Researcher: A methionine sits between a lysine and a leucine on one helix of our target, a bacterial MoaD/ThiS family protein. We have a nanobody as the binder.

The target sequence: MHDGSKTIRVTVRLFTGLDKDVGEVGQNPRDGITLNLPKGTRLRKLTKMLDLPDRYSLAYFVNGKQVGLLRKLRDGDEVACLRPSAGG

The starting nanobody: QVQLVESGGGLVQPGGSLRLSCVASGFISGDPIANWFRQAPGKEREFVAGVVLDDDFPYYADSVKGRFTVSRDDAKNTVYLQMNSLKPEDTGVYYCKRRRRGSSYALWGQGTQVTVSS

Predicted structure:
Amino acid sequence: MHDGSKTIRVTVRLFTGLDKDVGEVGQNPRDGITLNLPKGTRLRKLTKMLDLPDRYSLAYFVNGKQVGLLRKLRDGDEVACLRPSAGG
Amino acid sequence: QVQLVESGGGLVQPGGSLRLSCVASGFISGDPIANWFRQAPGKEREFVAGVVLDDDFPYYADSVKGRFTVSRDDAKNTVYLQMNSLKPEDTGVYYCKRRRRGSSYALWGQGTQVTVSS
């Protein structure tokens, strides 16, 4: 059985109110949203799947490192999505 | 006016199957995604499964992986959720969500009840 070889499992955590602004995606505060995605999915596609508001203006981190939307996701990745600070 | 109508819910035993339908009435063009959500009593609505309509790109919550399948029939303007190997924790009201191209507002159905109980 190679079901896992065709999909990847990622965890998405939404911060700065994004979980409430999306309104339609429940988030377990401790675990985030765990999704099974087709292998080869890039971060931009993930943001489209979740219908994130202002997705081109958000900050994205994969496993604690800031990344761009073309980053290819891998099995086990932890993705954090944040609104940047308003800068003051 | 466009409306989404979910159907296909019901009472089933653990291990059973149901197929939910989400029919769009009226004109929907260029919607990039269709998502299914569910809400159990006393809990927040949670994501279940979805598909990117442009490229038939399905994705699933971990809790339903391998048991649920999203599909569609574009001629009927319908998105389906095939639910197999149902468990009591799958109980809840299931909603479909679609978004019109270029709109910031989502369209939601009124929901269909799924109850998994012995």

Modeller: The structures here are computed, as is every verdict on whether binding rises, falls or holds; none is measured. Numbering runs sequentially along each chain, without an antibody scheme. Each step makes substitutions in the parent sequence, the best nanobody so far. The starting one has no reliable pose, so we cannot say what its residues touch.

Researcher: Step 1 is G50S, giving a CDR2 glycine a small polar side chain. What happens?

Modeller: It is predicted to diminish binding. The variant has no dependable pose either, so no contact explains why. The parent sequence stays.

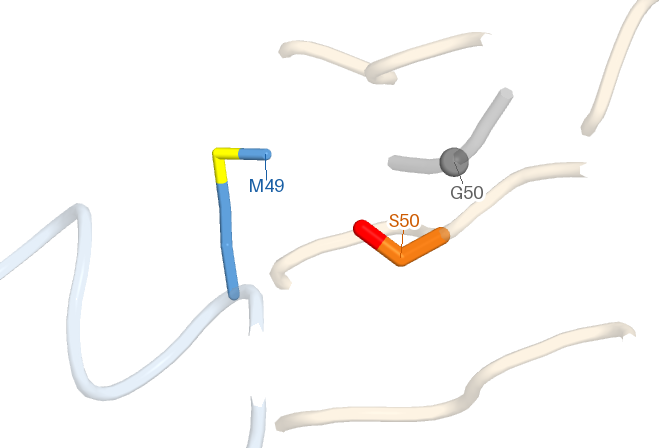
G50S near target M49, with the old side chain gray, the new one orange and target residues blue. These views use one predicted model apiece and draw its polar contacts as dashes; the description keeps to bonds found in a majority of the models.

Researcher: Step 2 combines I33V in CDR1 with G50S and D55E in CDR2.

Modeller: The trio is predicted to be deleterious and is dropped. The nanobody's placement remains uncertain, and we cannot apportion blame.

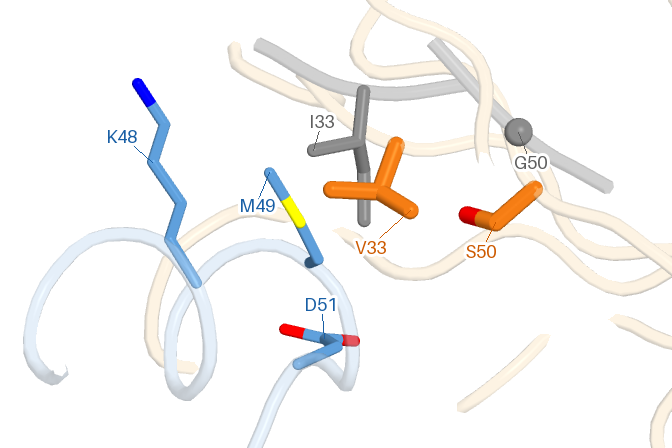
I33V and G50S, with target K48, M49 and D51.

Researcher: What about step 3, V52N, trading a hydrophobic CDR2 side chain for an amide?

Modeller: That is predicted to be harmful, again without a trustworthy pose to interpret. The valine stays.

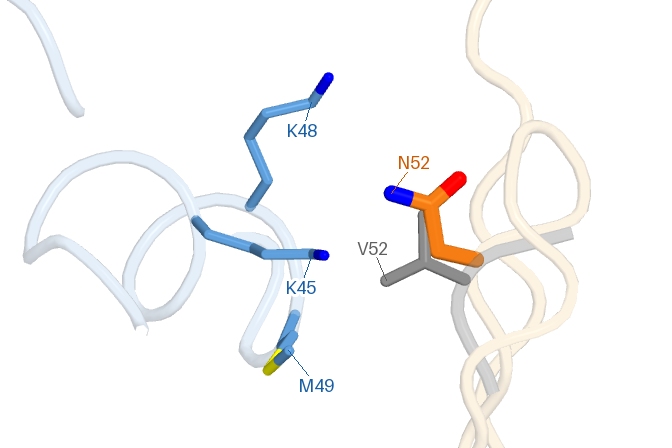
V52N beside target K45, K48 and M49.

Researcher: Step 4 is N35I/D54Q/R99Q, one substitution in each CDR, removing two charges.

Modeller: Predicted binding falls, and there is still no defined interface to suggest a cause. None is kept.

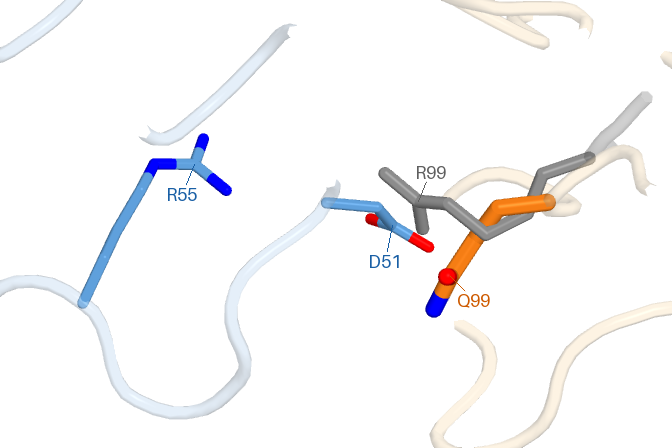
R99Q, with target D51 and R55.

Researcher: Step 5, D54R/F57A/R99H, reverses a charge and removes a ring in CDR2, and replaces a CDR3 arginine.

Modeller: This set is also predicted to be deleterious. The pose stays unresolved and the parent sequence stands.

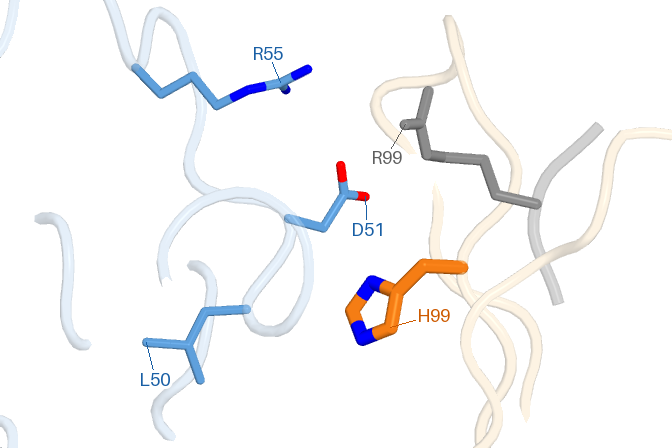
R99H near target L50, D51 and R55.

Researcher: And D55G/F57L/P58K/K97L in step 6, mostly reworking CDR2?

Modeller: Together they are predicted to diminish binding, with no credible placement on the target. All four are discarded.

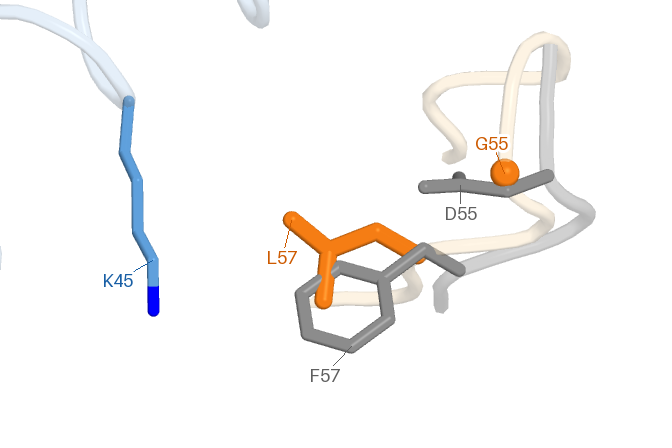
F57L and D55G with target K45, the old binder overlaid on the new pose.

Researcher: Step 7 pairs a CDR1 substitution with two in CDR2: I33M/F57I/Y59H.

Modeller: The combination is predicted to be harmful and is set aside. Once more, there are no reliable contacts to examine.

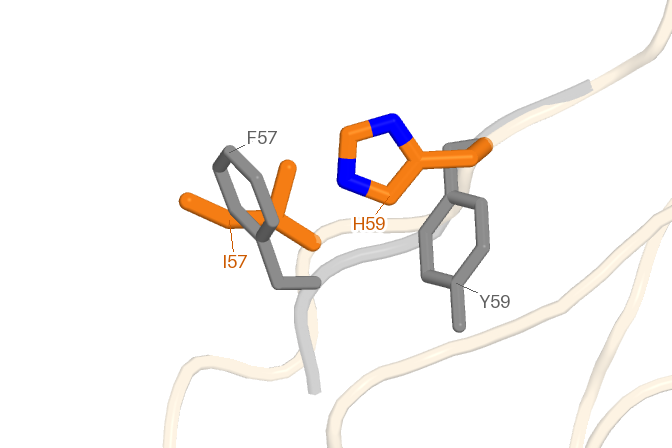
F57I and Y59H, the old binder overlaid on the new pose, with no target residue close enough to draw.

Researcher: Step 8 stays within CDR2: D55E/P58A/Y59I.

Modeller: The modelled interface improves, and a defined pose appears. Binder E55 forms a salt bridge with target K45, A58 grazes target P38, and I59 packs against target L37 and M49, the methionine you mentioned. Plausibly isoleucine suits that hydrophobic patch while the longer acid reaches the lysine, though this step cannot separate their effects. All three enter the parent sequence.

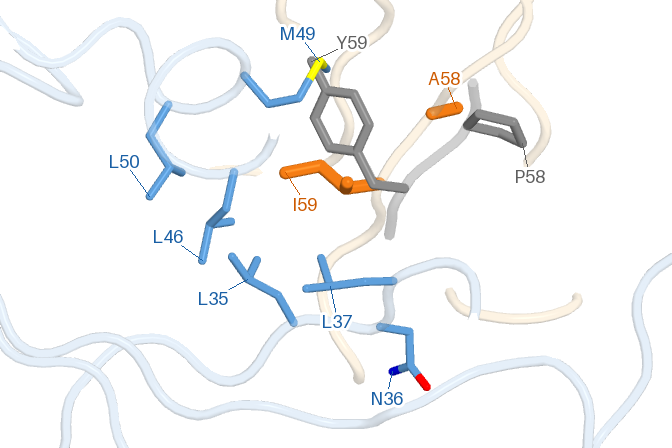
Y59I and P58A, with target L35, N36, L37, L46, M49 and L50.

Researcher: Step 9 is P32L/N35D/F57Y/A106V. What do the old residues touch?

Modeller: Binder P32 and A106 brush target K48 and E24, respectively. Binder N35 hydrogen bonds to the backbone of target M49, and binder F57 lies against target P38, T41, K45 and M49.

The substitutions are predicted to diminish binding sharply, and the pose is lost. Aspartate cannot donate a hydrogen bond as asparagine can, and tyrosine's hydroxyl may fit poorly, but neither is isolated here. We keep the parent sequence.

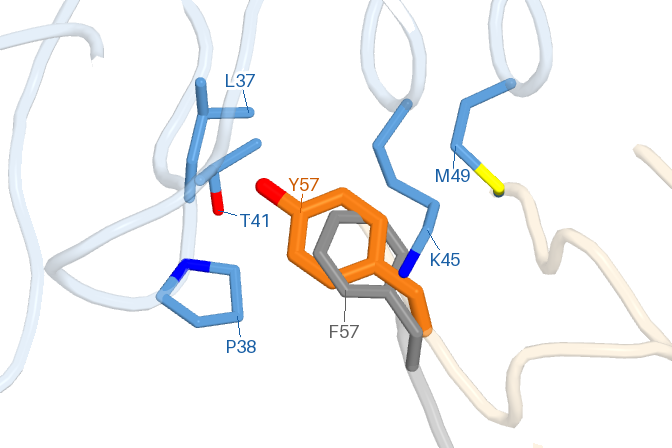
F57Y overlaid on the earlier pose, with target L37, P38, T41, K45 and M49.

Researcher: How about step 10, I33T/F57L/I59L/R99T?

Modeller: Binder I33 rests on target K48, F57 and I59 flank target M49, and binder R99 makes a salt bridge with target D51. The set is predicted to be strongly deleterious, leaving no reliable pose. Reshaping three hydrophobic contacts while removing a charge pair may be too much at once. Nothing carries forward.

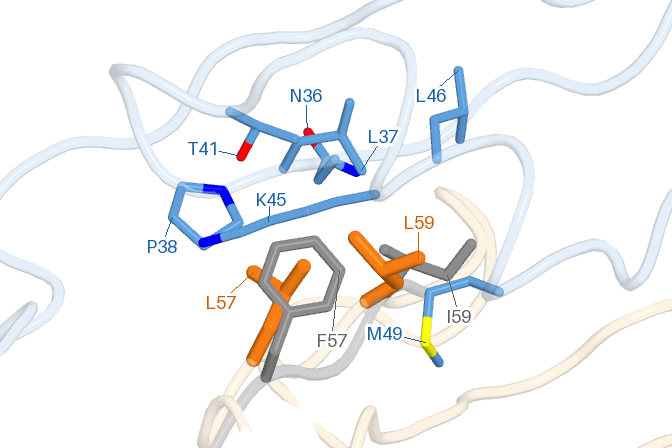
I59L and F57L, with target residues including L37, P38, K45 and M49.

Researcher: Step 11 takes F57L alone, replacing the ring that spans target P38, T41, K45 and M49.

Modeller: The modelled interface deteriorates, though the pose survives. Leucine retains only the contact with target P38, which suggests that the broad ring is needed to reach across to the helix. F57 stays. The loss is smaller than in step 10, so the other substitutions probably contributed there.

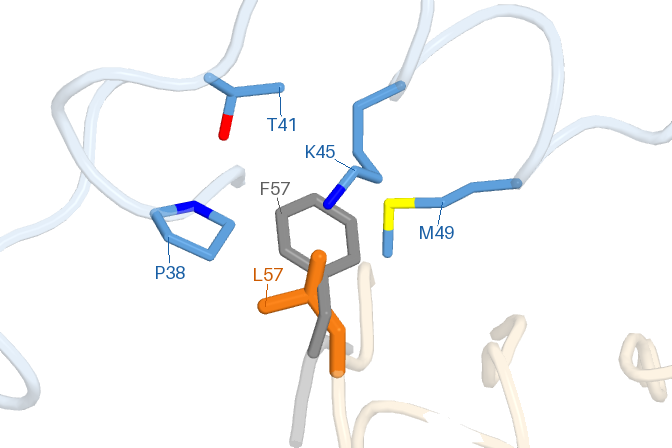
F57L beside target P38, T41, K45 and M49.

Researcher: Step 12, I59Y, restores the original tyrosine where isoleucine contacts target L37 and M49.

Modeller: It is predicted to be very harmful, and the nanobody no longer has a settled position. This single reversal shows that the isoleucine matters to the gain in step 8. The patch likely prefers a compact aliphatic group to a long ring with a polar tip, and I59 is retained.

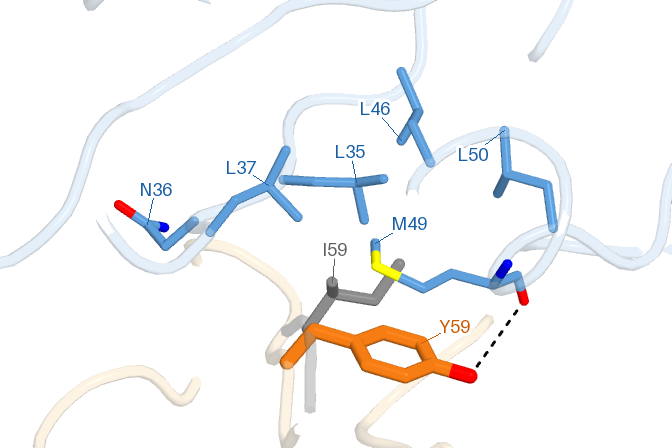
I59Y, with target L35, N36, L37, L46, M49 and L50.

Researcher: Step 13 is I33L/G50K/E55Q/F57Y. Where do those sit?

Modeller: Around the target helix: binder I33 meets its K48, G50 skims its M49, E55 pairs with its K45, and F57 covers its M49 and nearby residues. Predicted binding drops steeply, with no dependable pose left. A lysine may be too bulky at binder position 50, and glutamine gives up the salt bridge, but any of the four could contribute. They are dropped.

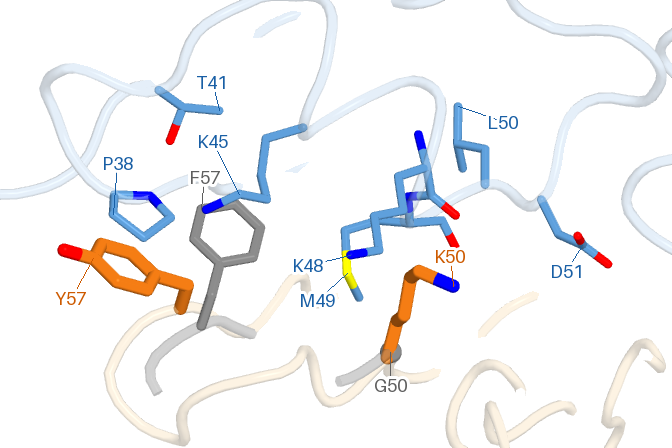
F57Y and G50K overlaid on the earlier pose, with target residues including P38, K45, K48 and M49.

Researcher: Step 14 is I59V/R99N/A106Y. The old residues contact target L37 and M49, pair with target D51, and brush target E24, in that order.

Modeller: This is predicted to be deleterious, although a pose remains. Binder V59 still packs against target L37 and M49 and adds L35, while Y106 only grazes target K20 and D21. Binder N99 touches target D51 but cannot form a salt bridge. That missing charge pair is a plausible, unproven cause. The parent sequence is unchanged.

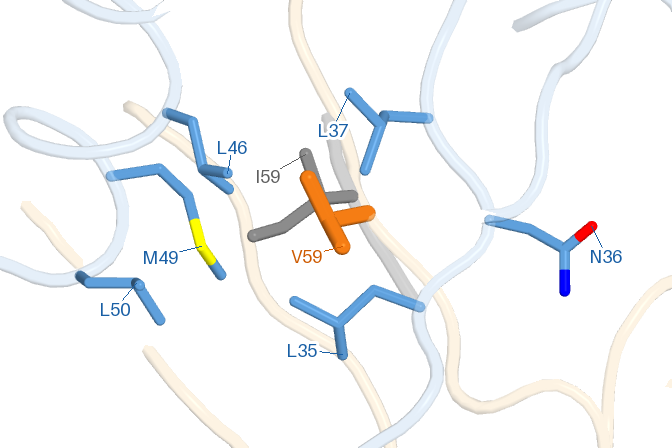
I59V near target L35, N36, L37, L46, M49 and L50.

Researcher: Step 15, I33V, trims one carbon from the CDR1 residue lying on target K48.

Modeller: It is predicted to boost binding, and valine joins the parent sequence. V33 contacts both target K48 and M49. In the binder framework, F37 gains packing against target E24, and F47 gains a backbone hydrogen bond to it. The shorter side chain perhaps lets the nanobody settle closer. The same substitution was part of the unfavorable step 2, but with different companions and before there was a defined pose.

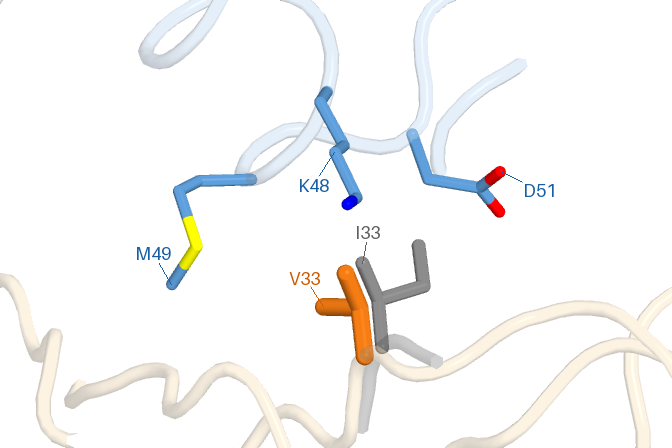
I33V, with target K48, M49 and D51.

Researcher: What does P32G/G50N/K97N/R99K do in step 16?

Modeller: Binder P32 packs against target K48, and G50 lightly touches target M49. Binder K97 and R99 both form salt bridges with target D51, and K97 also hydrogen bonds to the backbone of target V22.

The set is predicted to be severely harmful, and the pose dissolves. Disturbing both partners of target D51 could be responsible, as could loosening CDR1 or crowding position 50. None is adopted.

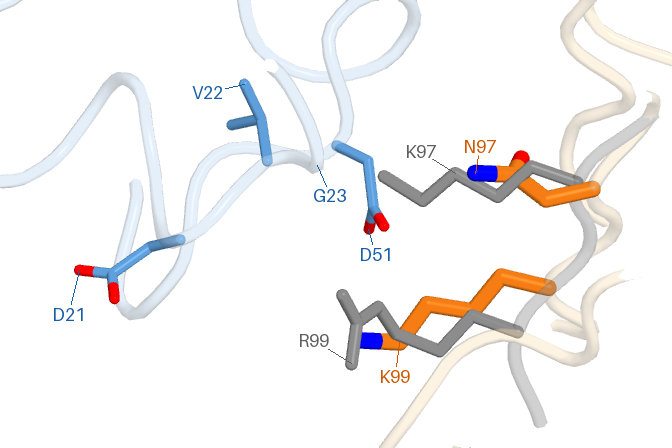
R99K and K97N overlaid on the earlier pose, with target D21, V22, G23 and D51.

Researcher: Step 17 is I28S/A34T/G50S/Y105P. Of these binder residues, G50 skims target M49 and the rest have no persistent target contact.

Modeller: The combination is predicted to be beneficial, and all four carry forward. Binder S50 packs against target M49 and hydrogen bonds to its backbone, while the other three still make no lasting contact. Serine is the most visible explanation, though the others could act through loop shape. G50S alone was unfavorable in step 1, so any benefit seems to depend on the surrounding sequence.

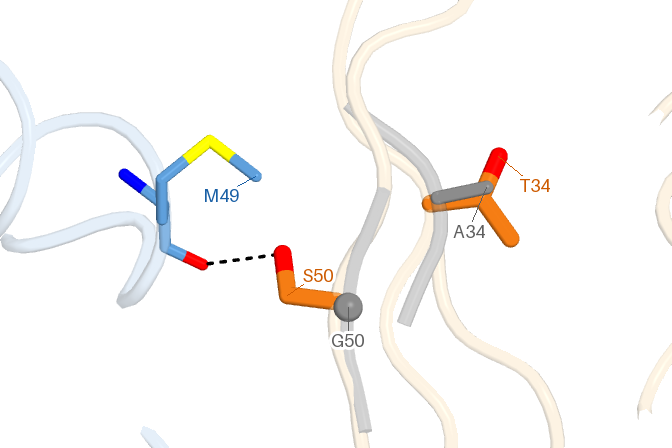
G50S and A34T beside target M49.

Researcher: Step 18, V33W, puts a large ring where valine contacts target K48 and M49.

Modeller: The modelled interface deteriorates badly, and no reliable pose remains. Since valine also outperforms isoleucine here, space against the helix is probably tight. V33 stays.

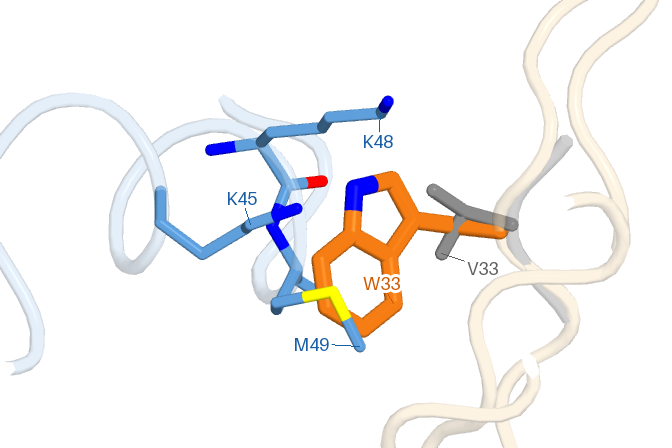
V33W overlaid on the earlier pose, with target K45, K48 and M49.

Researcher: Step 19 is S50M, replacing the serine that packs against target M49 and bonds to its backbone.

Modeller: It is predicted to diminish binding greatly, and the placement becomes uncertain. Methionine lacks the hydroxyl and probably needs more room than there is. The lysine and asparagine variants fit that picture, though they carried other substitutions. Serine is kept.

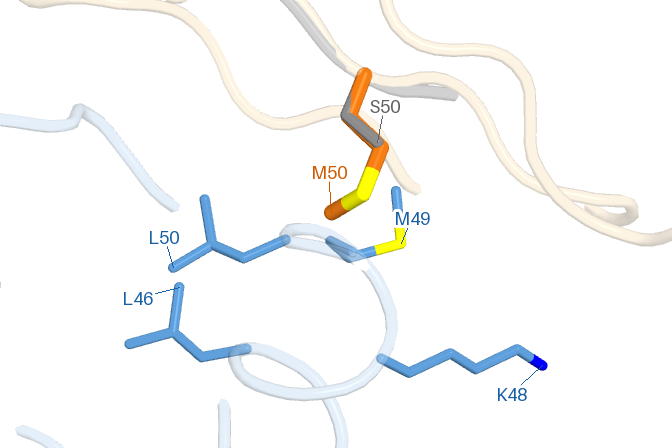
S50M overlaid on the earlier pose, with target L46, K48, M49 and L50.

Researcher: Which design comes out best overall?

Modeller: The one from step 17, carrying I28S/I33V/A34T/G50S/D55E/P58A/Y59I. It is predicted to bind far better than the start, with moderate confidence in its interface.

Its sequence: QVQLVESGGGLVQPGGSLRLSCVASGFSSGDPVTNWFRQAPGKEREFVASVVLDEDFAIYADSVKGRFTVSRDDAKNTVYLQMNSLKPEDTGVYYCKRRRRGSSPALWGQGTQVTVSS

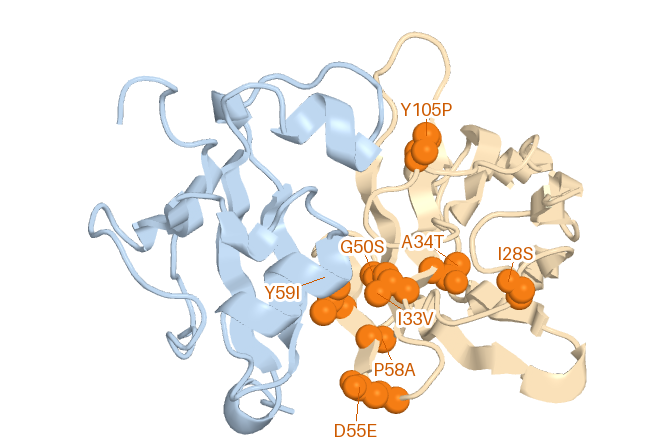
The final complex, with the target pale blue, the binder pale orange and side chains that differ from the start as orange spheres.

Researcher: So what does this target want from a binder?

Modeller: The predictions favor surrounding target M49 with side chains of the right size: valine at binder positions 33 and 52, a small hydrogen-bonding serine at 50, phenylalanine at 57, and a branched aliphatic residue such as isoleucine at 59. The favored design also matches the charges on either side, with binder E55 facing target K45, and binder K97 and R99 facing target D51, although those pairs are never tested singly.

The unaltered framework extends the modelled interface. Binder F37 and W108 cover target G23, and binder F47 now rests on target L35 and L50. Binder Y60 and D62 make backbone hydrogen bonds with the strand bearing target N36 and T34, and D62 also pairs with target R9.

The predictions argue against bulk at binder positions 33 and 50, tyrosine at 59, and trading the ring at 57 for leucine. More tentatively, they discourage removing the charges that face target K45 and D51.